# Reading a minibinder interface on an L,D-transpeptidase

A tryptophan, with its broad indole ring, sits in one of the loops that form the site studied here. The target is an L,D-transpeptidase family protein from Enterobacteriaceae, possibly a single domain of it, and the binder is a 93-residue minibinder. All structures and binding effects described here come from prediction, and none has been measured.

Target sequence: MSRLIYNGLTHRLSLLDGDYNVIGIWEAYNNVDSTATMRHVNNGTYSIQDTRTPHLHPGDNADGPYGAYGIIRFNYPGHRGVGVHSGQAHNPRVPGPQHWTMGCIRTTDEAMQKIKDYMSNSPLSTIEVVNSSGPSKMKPNLNKENIDVPAGMYWI

Starting binder: MKKLVEELFEAVEKNIKRLKKAYENGEDVESLGLKIKVGEDGVEFEILEPKKKELTEESIEFLTFIYNSKKKNYKKLSEEDLKDVISDLQQML

In silico complex, binder last:
């Protein structure tokens, strides 16, 4: 069984197999647009819906807001369709996972591809969200040297 | 379920126009205060306390981008995936 950890202070999405085997770490953000009804994802551990492959809607593609790899949906109270995905900004000159969403956690195409490949053989069970305190519309301007991270959270 | 989705697209389009006009006029605007849930037994509505929305030109452009993407693709979706569209459109009200 594999699992995800999203750290909103370090802006890292980590894939683990079991408790201690880190498979990969990628850049991710939960920058929710100020017009969205939802805010950023609260701290907690949420079960994954589609444990073996991300859910891909027909018509989603590399140029769209959700990317070509689908969405890793998790069970978030009160909201359907919350998950992890990649995708493009409405302004293609500002690419990357920092661009805001309507609630989801955005990561890179590389992350989605590698997580999708890994979870096919090691089902993805949960996502743990920690340090979820980033502003809903501001892109983080974080520097490792400026982050006061508790010892247990620094490595993820 | 198709009728609800089409009504939601109309509501979101009107809301984007409302937000755009408010932004252009420098006016304060609140959310519509509506939450929609799609369950096995149909659609439930919940009235929420309206919340003040902070508007930017980028936010309006982003909402338009999401709206156009959903409108282009929703007819290809299964009934179950249409529930995701309903939830996403709700986030835009």
């Amino acid at each position: 069984m594999s699992r995800l950890i999203y750290n909103g202070l370090t802006h890292r999405l980590s894939l683990l197999d079991g408790d201690y085997n880190v498979i990969g770490i990628w850049e991710a953000y939960n920058n929710v647009d100020s017009t969205a009804t939802m805010r950023h994802v609260n701290n907690g551990t949420y079960s994954i819906q589609d444990t073996r492959t991300p859910h891909l809607h027909p018509g989603d593609n590399a140029d769209g807001p959700y990317g070509a790899y689908g969405i890793i949906r998790f069970n978030y109270p009160g909201h359907r369709g919350v998950g992890v995905h990649s995708g493009q900004a409405h302004n293609p000159r500002v690419p990357g996972p920092q661009h805001w969403t309507m609630g989801c956690i955005r990561t890179t195409d590389e992350a989605m591809q590698k997580i999708k490949d890994y979870m096919s053989n090691s089902p993805l069970s949960t996502i743990e969200v920690v340090n979820s305190s980033g502003p809903s519309k501001m892109k983080p301007n974080l520097n490792k040297e400026n982050i006061d991270v508790p010892a247990g959270m620094y490595w993820i | 379920m198709k009728k609800l989705v089409e009504e939601l697209f109309e509501a979101v389009e009107k809301n984007i126009k409302r937000l755009k006009k408010a932004y252009e006029n420098g006016e304060d605007v609140e959310s519509l205060g509506l939450k929609i849930k799609v369950g096995e037994d149909g659609v439930e509505f919940e009235i929420l306390e309206p919340k003040k929305k902070e508007l930017t030109e980028e936010s309006i452009e982003f909402l338009t981008f999401i709206y156009n993407s959903k409108k282009k693709n929703y007819k290809k979706l299964s009934e179950e995936d249409l529930k995701d569209v309903i939830s996403d459109l709700q986030q835009m009200l």

The binder meets the site mainly through helices 2 and 3 and the loop preceding helix 2. Each trial edits the best design so far, called the reference, and is compared with it. Edited residues always belong to the binder.

## 1. Glu58→Ile, Phe62→Lys, Asp84→Glu

Together, these edits are predicted to be strongly deleterious. In the reference, helix 2 sets Glu58 against target Trp100 and Phe62 against target Asp33 and residues 99–102. On helix 3, Asp84 hydrogen-bonds to target His57 and forms salt bridges with Arg73 and Arg80. The variant cannot be placed reliably, so its contacts are unknown and no single edit can be blamed.

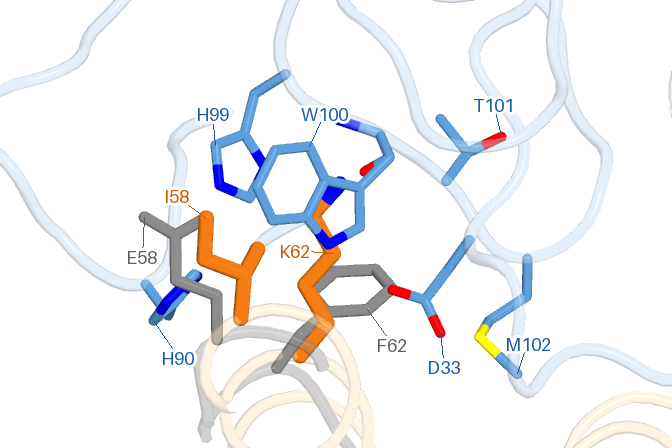
Phe62→Lys and Glu58→Ile, overlaid on the reference pose near target Asp33, Trp100 and Met102, with old side chains gray, new ones orange and target residues blue. Dashes in these pictures mark polar contacts in a single prediction; a bond that most other predictions lack is treated as absent in the text.

## 2. Glu80→Leu

This single edit is predicted to be highly deleterious, leaving the binding mode uncertain. Binder Glu80, on helix 3, holds target Arg80 through a salt bridge and a backbone hydrogen bond. Leucine has no charge to offer, so losing the ion pair is a plausible cause.

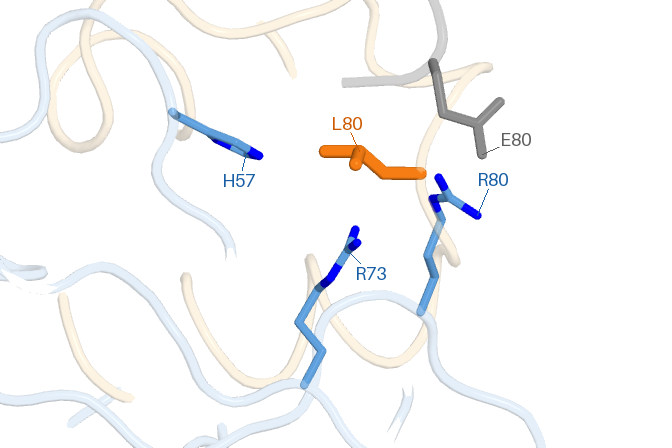
Glu80→Leu overlaid on the reference pose, with target His57, Arg73 and Arg80.

## 3. Phe62→Lys, Phe65→Lys, Asp81→Glu

The combination is predicted to be severely deleterious, and no dependable complex emerges. Beside Phe62, binder Phe65 normally rests on target Pro65 and His90, while Asp81 hydrogen-bonds to target His55 and touches His57. Replacing two rings with flexible cations probably costs packing, though the longer acid may also contribute.

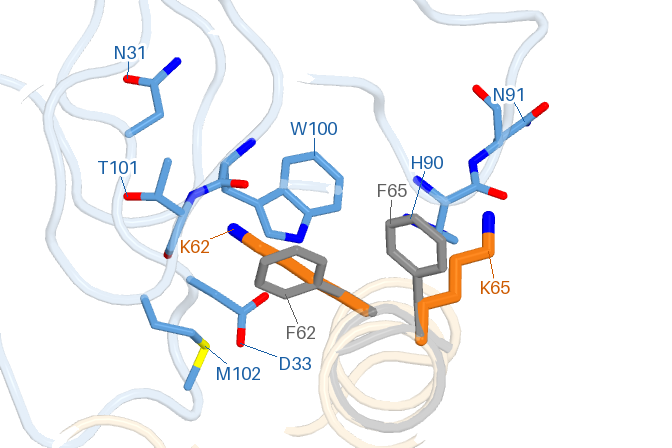
Phe62→Lys and Phe65→Lys overlaid on the reference pose, near target Asp33, His90 and Trp100.

## 4. Glu58→Arg

Arginine here is predicted to be strongly deleterious. The original glutamate lies against target Trp100, and the variant has no trustworthy pose. Arginine can pack well on tryptophan, so that contact alone does not explain the result; the reversed charge may be unwelcome.

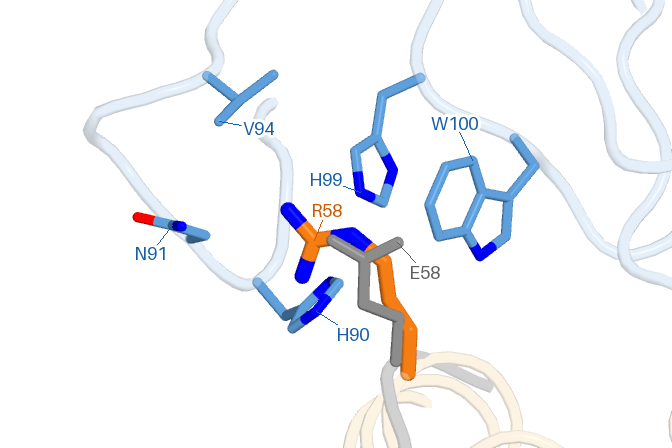
Glu58→Arg overlaid on the reference pose, near target His90, Asn91 and Trp100.

## 5. Glu54→Ser

The effect is predicted to be large and deleterious, with the binder's placement in doubt. Glu54, in the loop before helix 2, uses its backbone to hydrogen-bond to target Ser34. Serine could do the same, so the contacts leave this loss unexplained.

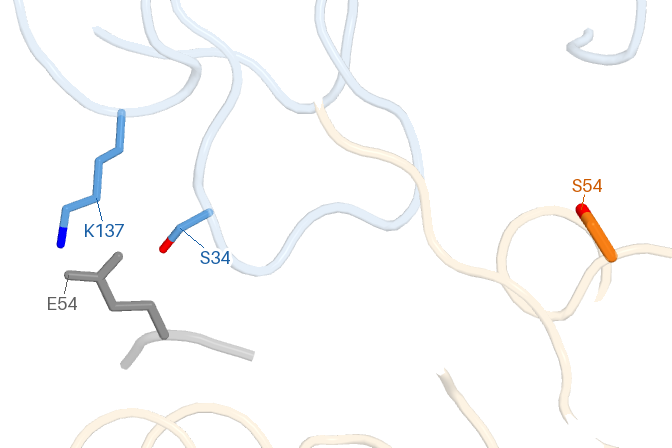
Glu54→Ser overlaid on the reference pose, with target Ser34 and Lys137.

## 6. Ser87→His

This edit is predicted to be deleterious. Ser87, on helix 3, touches target Arg80 and hydrogen-bonds to its backbone. Histidine may be unable to reproduce the hydroxyl's bond, but the variant's pose is too uncertain to tell.

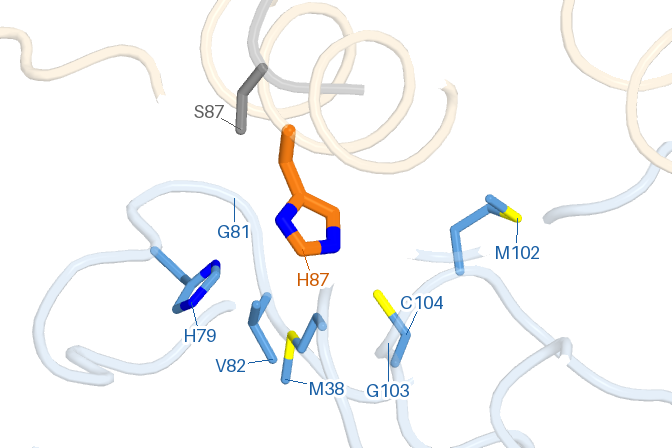
Ser87→His, with target Met38, His79, Gly81 and Met102.

## 7. Ser69→His

Histidine at this helix 2 position is predicted to be strongly beneficial. Serine touches only target Pro65. The imidazole keeps that contact, extends it to Tyr66 and hydrogen-bonds to Asp60. A polar ring probably suits this spot because it covers more surface while still accommodating a nearby acid. The variant becomes the reference.

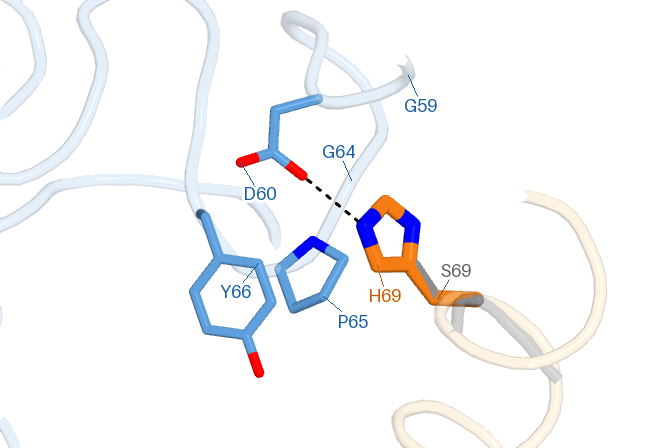
Ser69→His, with target Asp60, Pro65 and Tyr66.

## 8. Phe62→Gln, Asp81→Gly, Gln91→Tyr

These edits are jointly predicted to be highly deleterious and yield no credible pose. They remove the ring beside target Trp100, the carboxylate that bonds to target His55, and the helix 3 amide that bonds to target Thr37 and the Met38 backbone. Glycine may also loosen the helix. These effects cannot be separated.

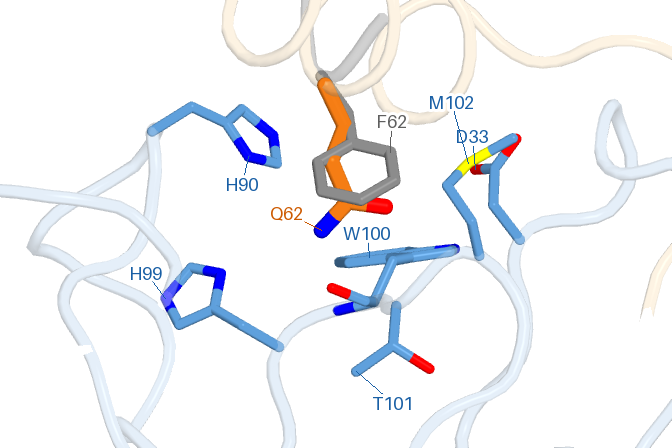
Phe62→Gln overlaid on the reference pose, near target Asp33, Trp100 and Met102.

## 9. Lys35→Gln, Glu54→Asn, Phe62→Lys

This set is predicted to be deleterious. On strand 1, Gln35 loses the lysine's hydrogen bond to the backbone of target Gly78, and Asn54 only grazes target Ser34. Lys62 forms a salt bridge with target Asp33 and still touches His90 and Trp100, but gives up Thr101 and Met102. Binder Ser59 also loses its bond to Asp33. The new ion pair apparently fails to repay the combined losses.

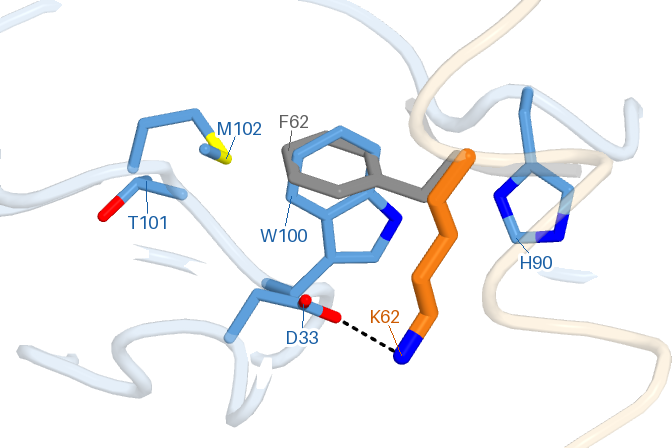
Phe62→Lys, with target Asp33, His90, Trp100, Thr101 and Met102.

## 10. Gln91→Asn

Shortening this side chain by one carbon is predicted to be beneficial. Glutamine packs against target Met38 and Met102 and bonds to Thr37 and the Met38 backbone. Asparagine gives up the packing but hydrogen-bonds to the backbones of all three, suggesting that the shorter amide fits these exposed peptide groups better.

Binder Lys51 also gains bonds to the backbones of target Ala36 and Met38, while binder residues 70, 80 and 84 each lose a contact. The edit is carried forward.

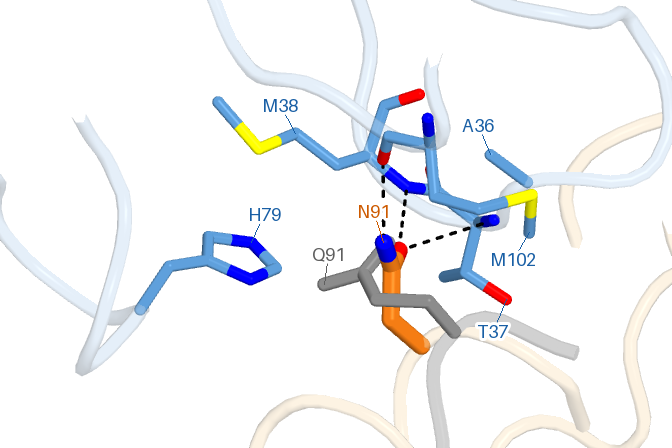
Gln91→Asn, with target Thr37, Met38, His79 and Met102.

## 11. Leu77→Ser, Val85→Leu, Ser87→Tyr

As a group, these edits are predicted to be beneficial. Loop residue 77 gives up its packing on target His57 and now just brushes Pro58. Position 85, on helix 3, has no lasting target contact with either side chain. Tyr87 trades the serine's hydrogen bond for packing against target His79 and Arg80.

Aromatic rings often lie well against histidine and arginine, but tyrosine is not tested alone and cannot take sole credit. Binder His69 meanwhile loses its bond to target Asp60 and gains contact with Gly59. All three edits enter the reference.

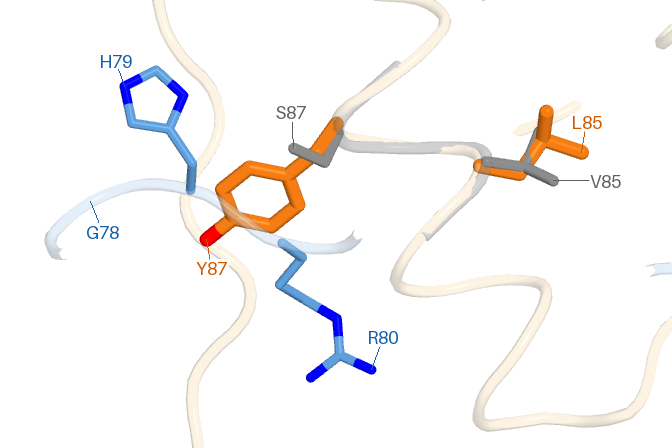
Ser87→Tyr and Val85→Leu, with target Gly78, His79 and Arg80.

## 12. Glu61→Ser, His69→Asn, Asn91→Val

This trio is predicted to be deleterious. On helix 2, Ser61 loses touch with target His90, and Asn69 keeps only target Pro65, dropping Gly59 and Tyr66. Val91 retains the main-chain bonds to target Thr37 and packs on Ala36, Met38 and Met102, but its side chain cannot hydrogen-bond. Reduced coverage and lost polar contacts may both matter.

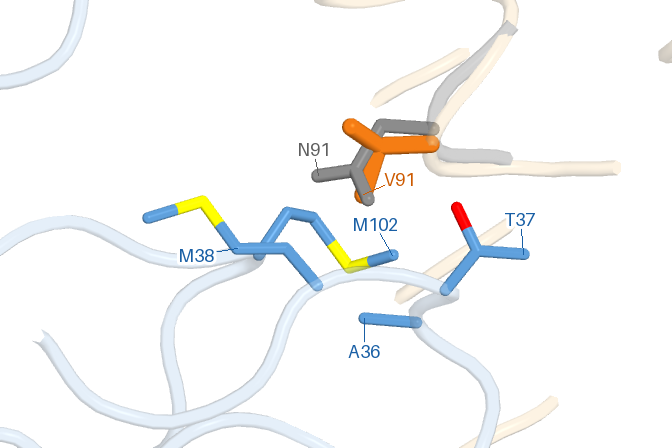
Asn91→Val, with target Ala36, Thr37, Met38 and Met102.

## 13. Glu54→Asp

Though chemically conservative, the edit is predicted to be strongly deleterious, and the pose becomes unreliable. Aspartate keeps the charge and could keep the backbone bond to target Ser34, so the contacts again offer no explanation. Serine, asparagine and aspartate are all shorter than glutamate, hinting that length or loop conformation matters.

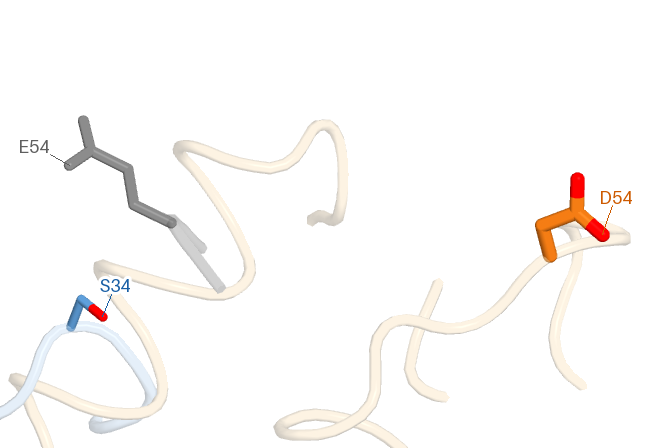
Glu54→Asp overlaid on the reference pose, with target Ser34.

## 14. Val38→Ile

This edit is predicted to be neutral. Neither side chain makes a persistent target contact from this position on strand 1, and both are branched hydrocarbons that suit a strand. The reference keeps valine.

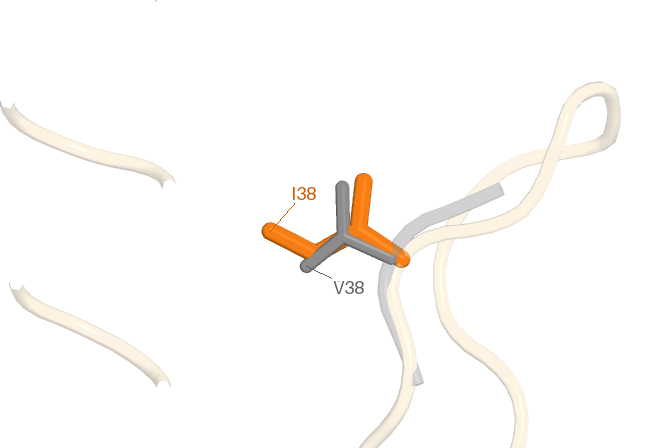
Val38→Ile, with no target residue close enough to be drawn.

## 15. Glu80→Val

Valine is predicted to be highly deleterious here, with no convincing pose. Like leucine in trial 2, it cannot form the salt bridge to target Arg80. Two differently shaped hydrocarbons giving the same result supports the inference that the charge matters.

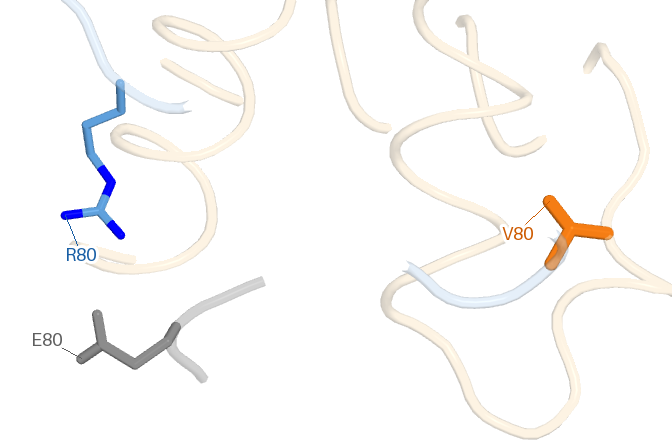
Glu80→Val overlaid on the reference pose, with target Arg80.

## 16. Ile66→Thr, Lys83→Ile, Asp84→Ser

The combined effect is predicted to be severely deleterious. On helix 2, Thr66 loses the packing on target Pro65 and scarcely reaches Tyr66. Ile83 still rests on target Arg80, as lysine does. Ser84 loses the hydrogen bond to target His57 and both salt bridges, only skimming Arg73 and Arg80. Binder Glu80 picks up target Arg73, apparently without making up the difference.

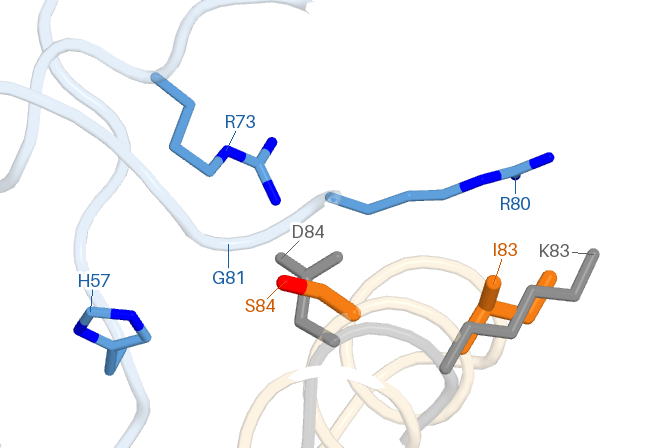
Asp84→Ser and Lys83→Ile, with target His57, Arg73, Arg80 and Gly81.

## 17. Asp84→Ile

On its own, this edit is predicted to be strongly deleterious. Isoleucine merely packs on target Arg80, where aspartate engages two arginines and His57. The binder shifts, and its Lys35 and Lys51 lose their bonds to the backbones of target Gly78 and Ala36. The carboxylate therefore seems to help position the whole interface.

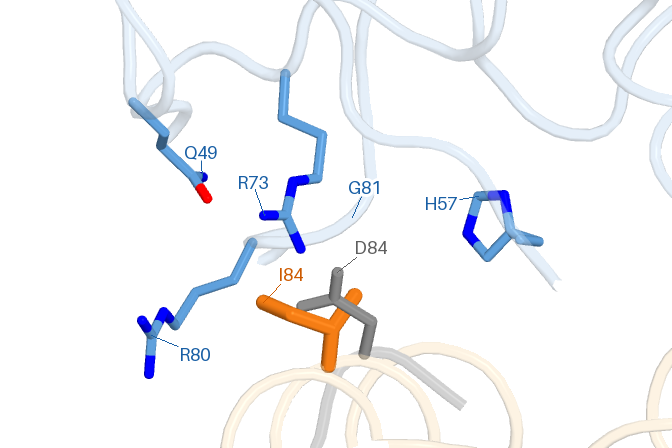
Asp84→Ile, with target His57, Arg73, Arg80 and Gly81.

## What this target wants from a binder

The best design comes from trial 11 and carries Ser69→His, Leu77→Ser, Val85→Leu, Ser87→Tyr and Gln91→Asn. It is predicted to bind far better than the starting design, with a confidently modelled interface.

Final binder: MKKLVEELFEAVEKNIKRLKKAYENGEDVESLGLKIKVGEDGVEFEILEPKKKELTEESIEFLTFIYNHKKKNYKKSSEEDLKDLIYDLQNML

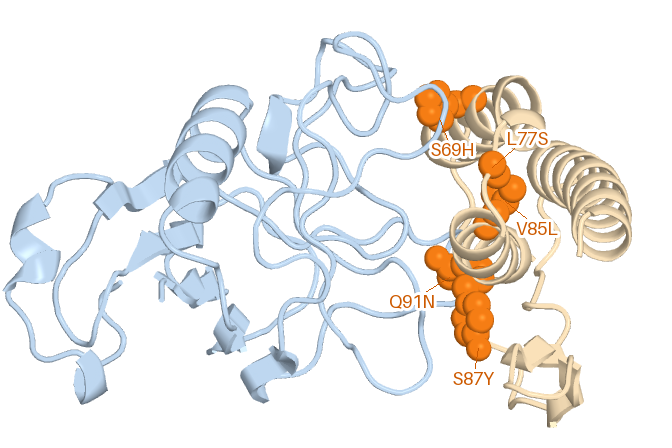
The final complex, with the target pale blue, the binder pale orange and side chains that differ from the start as orange spheres.

The predictions favor acids at binder positions 80 and 84, facing target Arg80 and, for Asp84, Arg73 and His57 as well. They also favor Glu58, which in the final model touches target Trp100 and pairs with Arg93, and Glu54, for reasons that remain unclear.

Rings supply much of the packing. His69 against target Pro65 and Tyr66 has direct support from a single edit. Phe62 beside target Trp100 and Met102, Phe65 on Pro65 and His90, and Tyr87 on His79 and Arg80 are supported only by combined edits. At binder position 91, the predictions favor a short amide that bonds to the target backbone.

The changes to avoid are hydrocarbons at binder positions 80 or 84, arginine at 58, shorter side chains at 54, histidine at 87 and, more tentatively, lysine or glutamine in place of Phe62.